# Fitting a helical minibinder to ATP synthase subunit delta

A loop histidine, whose ring can both rest against side chains and form hydrogen bonds, marks this site on ATP synthase subunit delta from Brevibacillus brevis. All structures and outcomes here are predictions from models, and none has been checked in the laboratory.

Target sequence: MSSAVGKRYARALFEVASERSKIDQVEADLGAIVEAVEGNEDLKKIMLHPHIAADAKATLADELFKSHVGEEAFNFLNVLIENGREVDLVDIYRSFVQLANEARGFADAIVTSAKPLSTEEQNELAEKFGQTLNKKLRMTAVVDPAILGGVIIKIGDRLYDGSLKTKLETFAQKA

Starting binder, 65 residues: MTLEEFLKSKAFTESLKKLLKEAHAIAEEQSKGMSKGEKAMKKIKMKVRAAKNYYLAVEEAFAAQ

Predicted complex (target, then binder):
Amino acid sequence: MSSAVGKRYARALFEVASERSKIDQVEADLGAIVEAVEGNEDLKKIMLHPHIAADAKATLADELFKSHVGEEAFNFLNVLIENGREVDLVDIYRSFVQLANEARGFADAIVTSAKPLSTEEQNELAEKFGQTLNKKLRMTAVVDPAILGGVIIKIGDRLYDGSLKTKLETFAQKA
Amino acid sequence: MTLEEFLKSKAFTESLKKLLKEAHAIAEEQSKGMSKGEKAMKKIKMKVRAAKNYYLAVEEAFAAQ
């Protein structure tokens, strides 16, 4: 049963994973748990059994997964078991993957220029760099006359410095 | 006592815990000389088998009533 509750569980895990910069790791770990449960009918029957006690399921999960996945995915599985939501595990995983893919499709960018950029100029830069980086960029424009000309674009912790100031400094060093 | 009541009981959980620790120890001994990945898989397989066998035995005992 896919539900708004299952989506809330996925959102909560995603926010923790994002805050800790572990989205890829948590996705892989949660996927490994899903693969183990879905790929072994005996395990699936026990883990998803409606009448087996939560502490028995948690004991089994501890013995099978604690040493093989990161703490975020492991603790999350135990939360699902405590709340009787382990039956929603696959739907929660699919929702998490969707959130992760959406996050990977966007990147924030800061463009610094010596003079204000028009809206059209900003859109052209976002489109060009976005196409090159295979991401949709959300641009914030900053004006800094000290760069003299050109643009500096920061995307995450990457810097693309095409300013006139840097080109002149580089030329002076070689001279 | 019904099967459902037993499966929710502390007795079931404690028996399962004991069986899982025994299966882990047996798998550790039987996996000497195996690669790290092979050892891990052996332990998982034996624990799942132990849990399954216990569950089926419990189910059969209640069905015999």

Each mutant changes the working design, meaning the best binder so far, and is compared with it. Changed residues always belong to the binder, and the partners they touch to the target. Changes are carried forward only where stated.

## The histidine loop and its neighboring helices

What happens with p.Lys8Leu and p.Ala40Lys, where Lys8 in helix 1 lies against target His51 and Ala40 in helix 3 grazes His68? Computed binding goes down. The model cannot place this mutant reliably, so contacts offer no explanation.

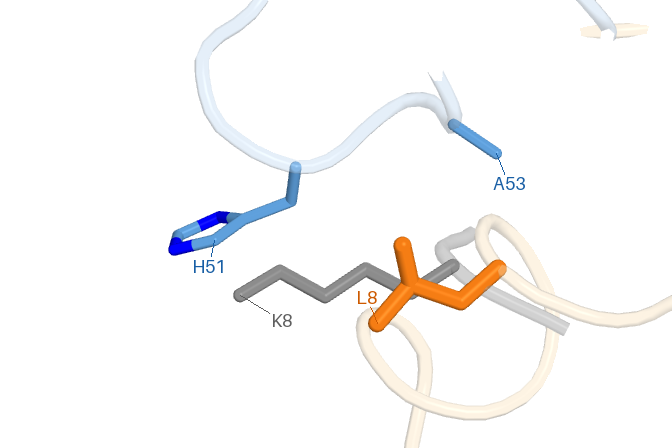
The change p.Lys8Leu is shown near target His51 and Ala53, with the old side chain gray, the new one orange and target residues blue. Here and below, any dashes link polar atoms that lie close in one sampled model; only those that persist from model to model count as bonds in the text.

How does p.Lys8Phe, again beside target His51, fare with p.Tyr55Thr, which replaces a helix 3 ring that hydrogen-bonds to His49 and touches Ile52? The pair is disfavored by the calculation. No dependable complex emerges; threonine may be too short to stand in for tyrosine, but either change could be responsible.

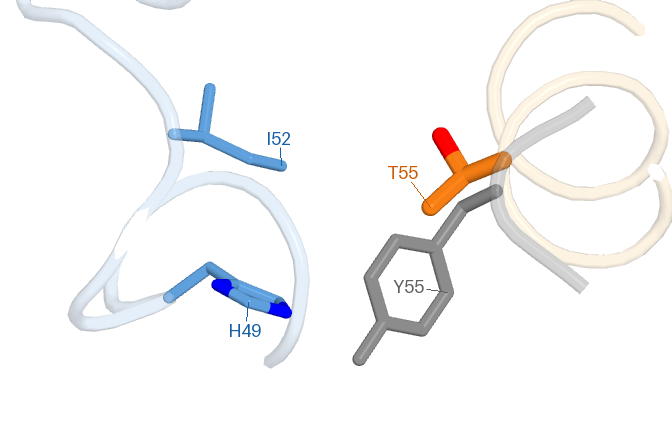
Target His49 and Ile52 appear beside p.Tyr55Thr.

In helix 3, Lys47 touches target Leu64 and holds Glu63 by a salt bridge and a hydrogen bond to its backbone, while Ala51 skims Ile46. What follows from p.Lys47Asp with p.Ala51Met? The predicted loss is large, and the binding geometry is uncertain. Aspartate might repel Glu63, or methionine might crowd the interface.

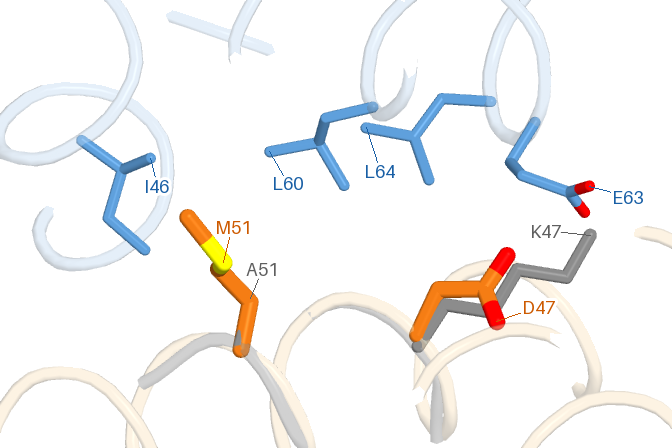
The changes p.Lys47Asp and p.Ala51Met are drawn with target Ile46, Leu60, Glu63 and Leu64.

Ile44, also in helix 3, rests on target Leu64; what does p.Ile44Phe do? Computed binding rises sharply, and Phe44 enters the working design. The ring keeps Leu64 and also reaches Ala36 and Leu43, probably filling a nonpolar hollow that isoleucine cannot span.

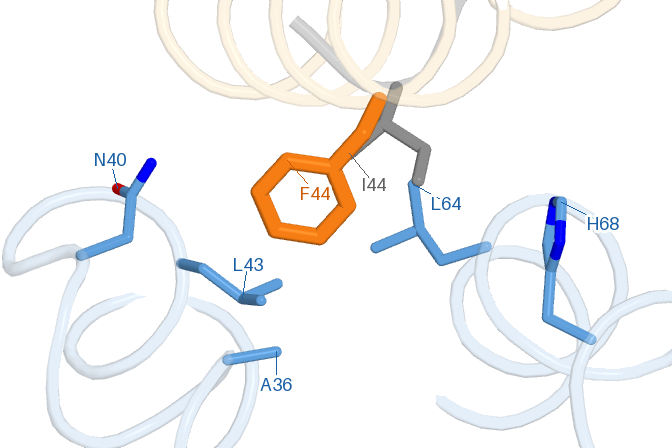
Target Ala36, Leu43 and Leu64 are shown around p.Ile44Phe.

What if p.Lys8Gln and p.Ala40Arg replace the lysine against target His51 and the alanine grazing His68? The result is a predicted gain, and both are carried forward. Gln8 hydrogen-bonds to the His51 backbone and touches Ala53, while Arg40 lies against His68. Either improved fit could account for the gain.

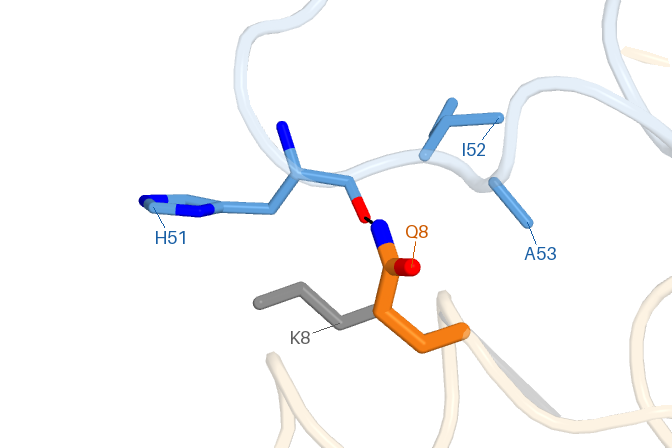
The change p.Lys8Gln appears with target His51, Ile52 and Ala53.

With Gln8 bonded to the target His51 backbone and Lys10 of helix 2 brushing Asp55, how do p.Gln8Met and p.Lys10Ala compare? They bring a predicted loss. Met8 only skims His51 and Ala53, and Ala10 has no lasting partner. Methionine's inability to reproduce the amide's hydrogen bond may contribute.

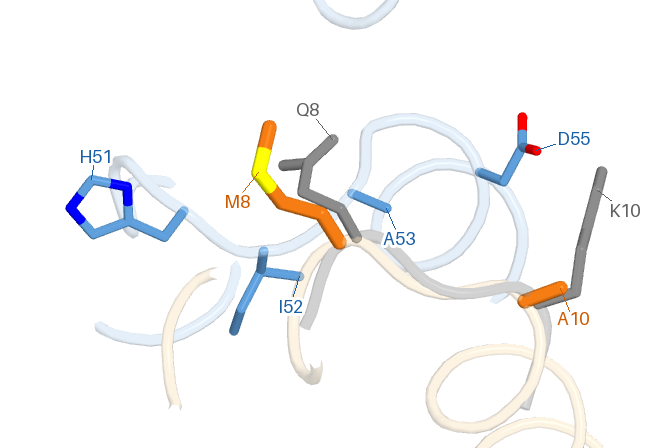
Target His51, Ala53 and Asp55 accompany p.Gln8Met and p.Lys10Ala.

Glu4 in helix 1 leans on target His51, and Phe44 spans Ala36, Leu43 and Leu64. What comes of p.Glu4Asp with p.Phe44Val? The calculation strongly disfavors them. Asp4 still meets His51, but Val44 reaches only Leu64, making the missing ring the likelier cause.

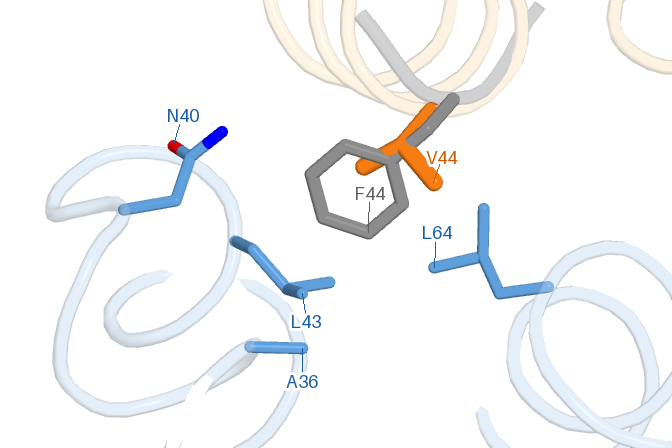
The change p.Phe44Val is drawn with target Ala36, Asn40, Leu43 and Leu64.

## The acidic residues and the surface around them

Does p.Lys10Glu, reversing a charge in faint contact with target Asp55, make a difference? Computed binding is about the same, and the working design keeps Lys10. Glu10 finds no consistent partner, which suggests a position at the margin of the interface.

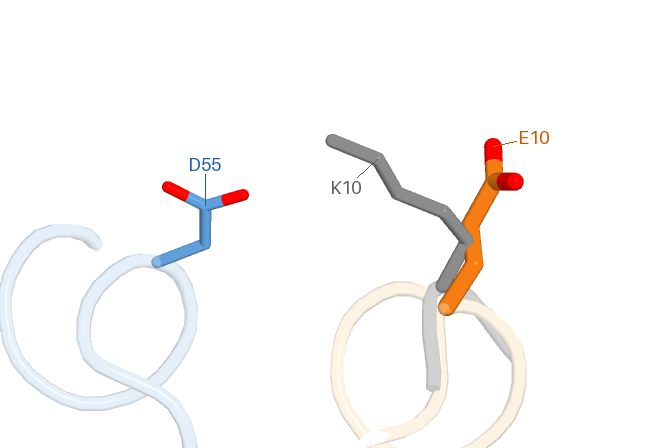
Target Asp55 is shown with p.Lys10Glu.

Leu20 in helix 2 sits against target Thr59, Leu60 and Glu63; how does p.Leu20Ser fare? Computed binding falls steeply. Serine retains only Glu63, and binder Lys47 loses its salt bridge, although binder Ala51 now meets Leu60. A small polar side chain probably covers this patch poorly.

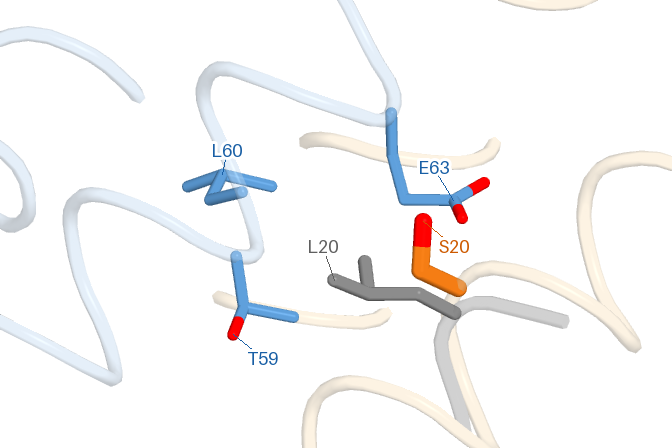
The change p.Leu20Ser appears with target Thr59, Leu60 and Glu63.

In helix 1, Glu4 rests on target His51, while Gln8 bonds to that residue's backbone and touches Ala53. What is the effect of p.Glu4Leu with p.Gln8Val? A large predicted loss follows. Leu4 keeps His51, but Val8 hardly reaches His51 or Ala53, and binder Phe12 parts from target Ile52. Short, branched valine may suit the loop poorly, though the two changes cannot be separated.

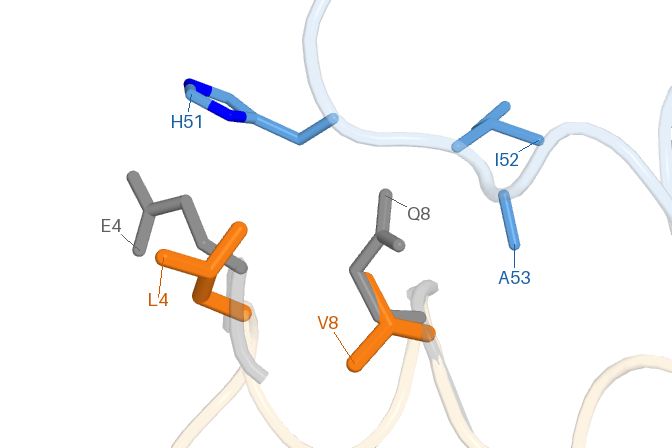
This view shows p.Gln8Val and p.Glu4Leu with target His51, Ile52 and Ala53.

What about p.Lys52Gln, at a helix 3 lysine that forms a salt bridge with target Asp42? It is disfavored by the calculation. Glutamine still touches Asp42, so the likely cost is giving up the ion pair with no new contact in exchange.

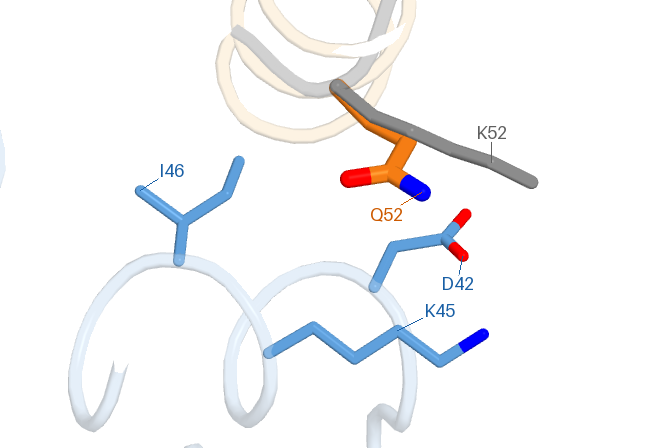
Target Asp42, Lys45 and Ile46 are drawn with p.Lys52Gln.

In helix 2, Ser15 has no regular partner and Lys17 lies on target Thr59; how do p.Ser15Gln and p.Lys17Leu fare? Computed binding goes up, and both join the working design. Gln15 remains free, while Leu17 covers Thr59 and Glu63. Binder Lys21 also settles against Glu63, as binder Lys47 loses its salt bridge there. Broader packing by leucine is a plausible reason, although glutamine may also steady the helix.

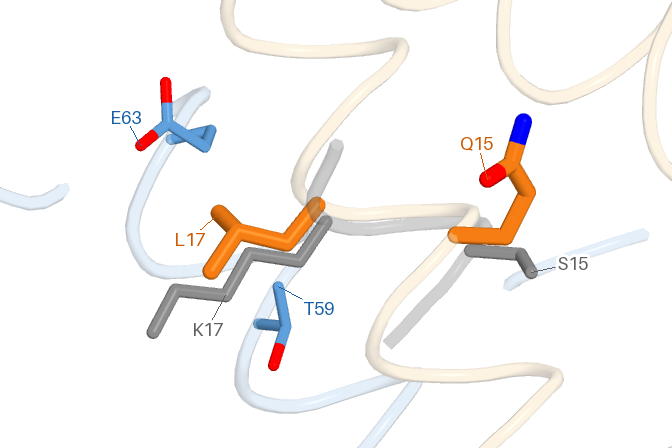
The changes p.Lys17Leu and p.Ser15Gln appear with target Thr59 and Glu63.

Where does p.Leu16Tyr lead, given that this helix 2 leucine rests on target Ala56? The mutant is heavily disfavored by the calculation. Tyr16 keeps Ala56, and binder Leu17 lets go of Glu63. Elsewhere in the binder, Glu4 gains a hydrogen bond to His51, Lys47 regains its salt bridge and Tyr55 meets Ile46. These contacts do not explain the loss; the ring may simply be too bulky here.

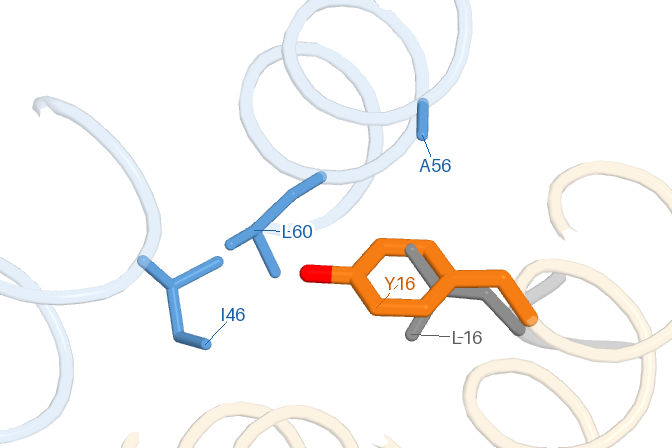
Target Ile46, Ala56 and Leu60 are shown with p.Leu16Tyr.

## The nonpolar patch and the loop edge

What do p.Phe44Tyr and p.Lys52Tyr bring, replacing the ring on target Ala36, Leu43 and Leu64 and the lysine paired with Asp42? Computed binding stays roughly level, so the working design stands. Tyr44 keeps the same partners and adds a hydrogen bond to the Ala36 backbone. Tyr52 gives up the salt bridge but lies across Asp42, Lys45 and Ile46. The added contacts may offset the missing charge.

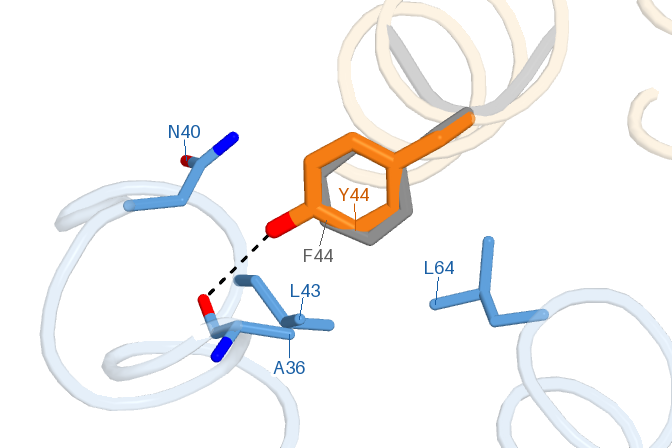
The change p.Phe44Tyr is shown among target Ala36, Asn40, Leu43 and Leu64.

Leu7 in helix 1 touches target His51 and Ile52 and shares a backbone hydrogen bond with Ala53, while Gln8 now contacts only Ala53. How does the interface respond to p.Leu7Tyr and p.Gln8Leu? Computed binding drops markedly. Tyr7 extends to His49 but loses the backbone bond, and Leu8 stays on Ala53. Binder Tyr55 gains Ile46 and loses its hydrogen bond to His49, suggesting that the new ring disturbs the fit along the loop.

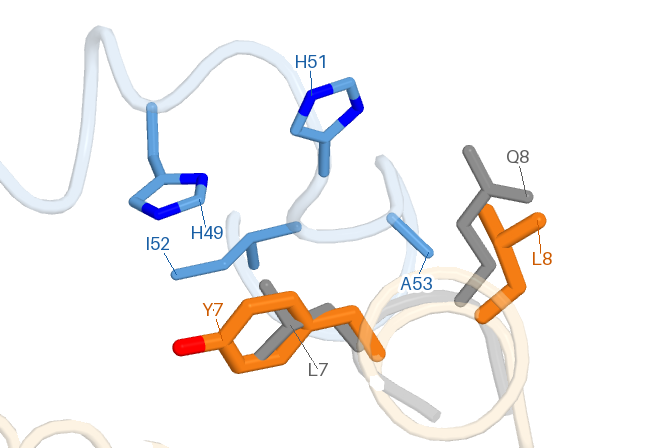
Target His49, His51, Ile52 and Ala53 accompany p.Leu7Tyr and p.Gln8Leu.

With Leu16 on target Ala56 and Phe44 across Ala36, Leu43 and Leu64, what results from p.Leu16Ala and p.Phe44Ile? The predicted loss is severe. The model settles on no trustworthy arrangement, but shrinking both side chains probably removes nonpolar packing, consistent with the earlier comparison of isoleucine and phenylalanine.

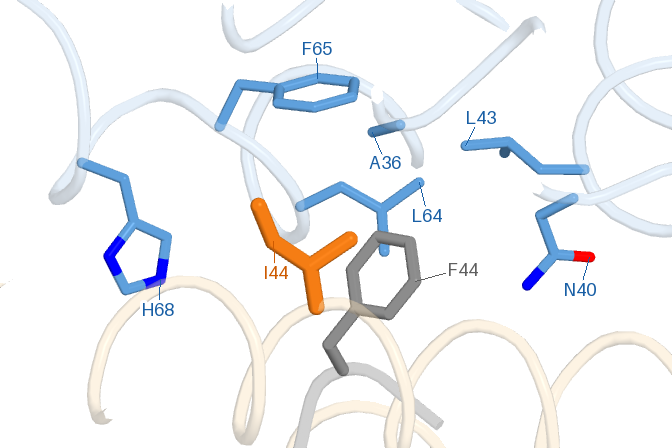
The change p.Phe44Ile is drawn with target Ala36, Leu43, Leu64 and Phe65.

What happens when p.Glu4Arg and p.Leu16Met alter the residues resting on target His51 and Ala56, respectively? The calculation shows no clear preference, and neither change is kept. Arg4 touches and hydrogen-bonds to His51, Met16 only grazes Ala56, and binder Ala51 meets Leu60. The effects may cancel, or both may be small.

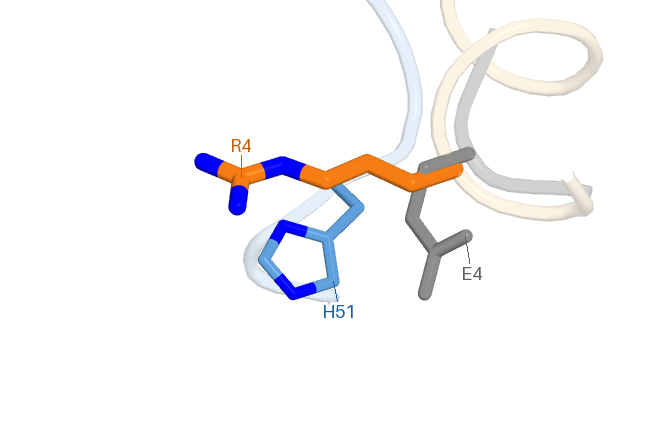
Target His51 appears beside p.Glu4Arg.

## The whole interface

The best design overall combines p.Lys8Gln, p.Ser15Gln, p.Lys17Leu, p.Ala40Arg and p.Ile44Phe. The calculation strongly favors it over the start and models its interface with confidence.

Final binder: MTLEEFLQSKAFTEQLLKLLKEAHAIAEEQSKGMSKGEKRMKKFKMKVRAAKNYYLAVEEAFAAQ

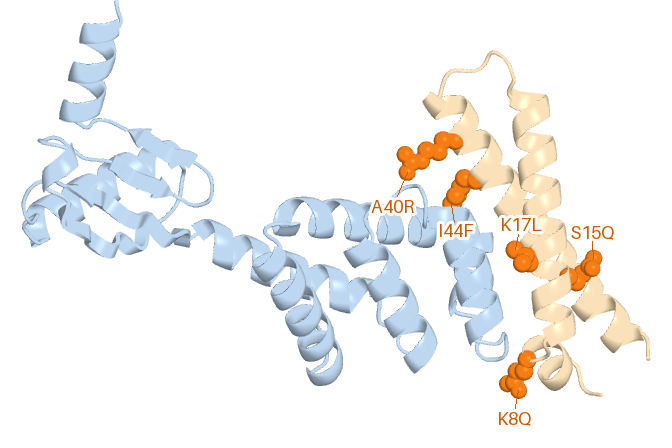
The final complex is shown with the target pale blue, the binder pale orange and the side chains that differ from the start as orange spheres.

The predictions favor a well-fitted nonpolar center. The clearest preferences are an aromatic ring at binder position 44, spanning target Ala36, Leu43 and Leu64, and leucines at positions 20 and 16, against Leu60 and Ala56. Leu17 over Thr59 and Glu63, Gln8 at the loop and Arg40 beside His68 also belong to favored mutants, though each arrives with a second change.

Around that center, the modelled binder holds the target loop through Leu7, bonded to the Ala53 backbone, and Tyr55, bonded to His49. Its Lys52 pairs with target Asp42, while its Lys21 and Lys47 engage Glu63. Position 10 tolerates either charge.

The predictions argue against smaller aliphatic residues at position 44, serine at 20, tyrosine at 16, and removing the charge at 52 without compensating contacts. On the weaker evidence of paired changes, they also discourage nonpolar residues at 8, tyrosine at 7, threonine at 55 and an acidic residue at 47, facing target Glu63.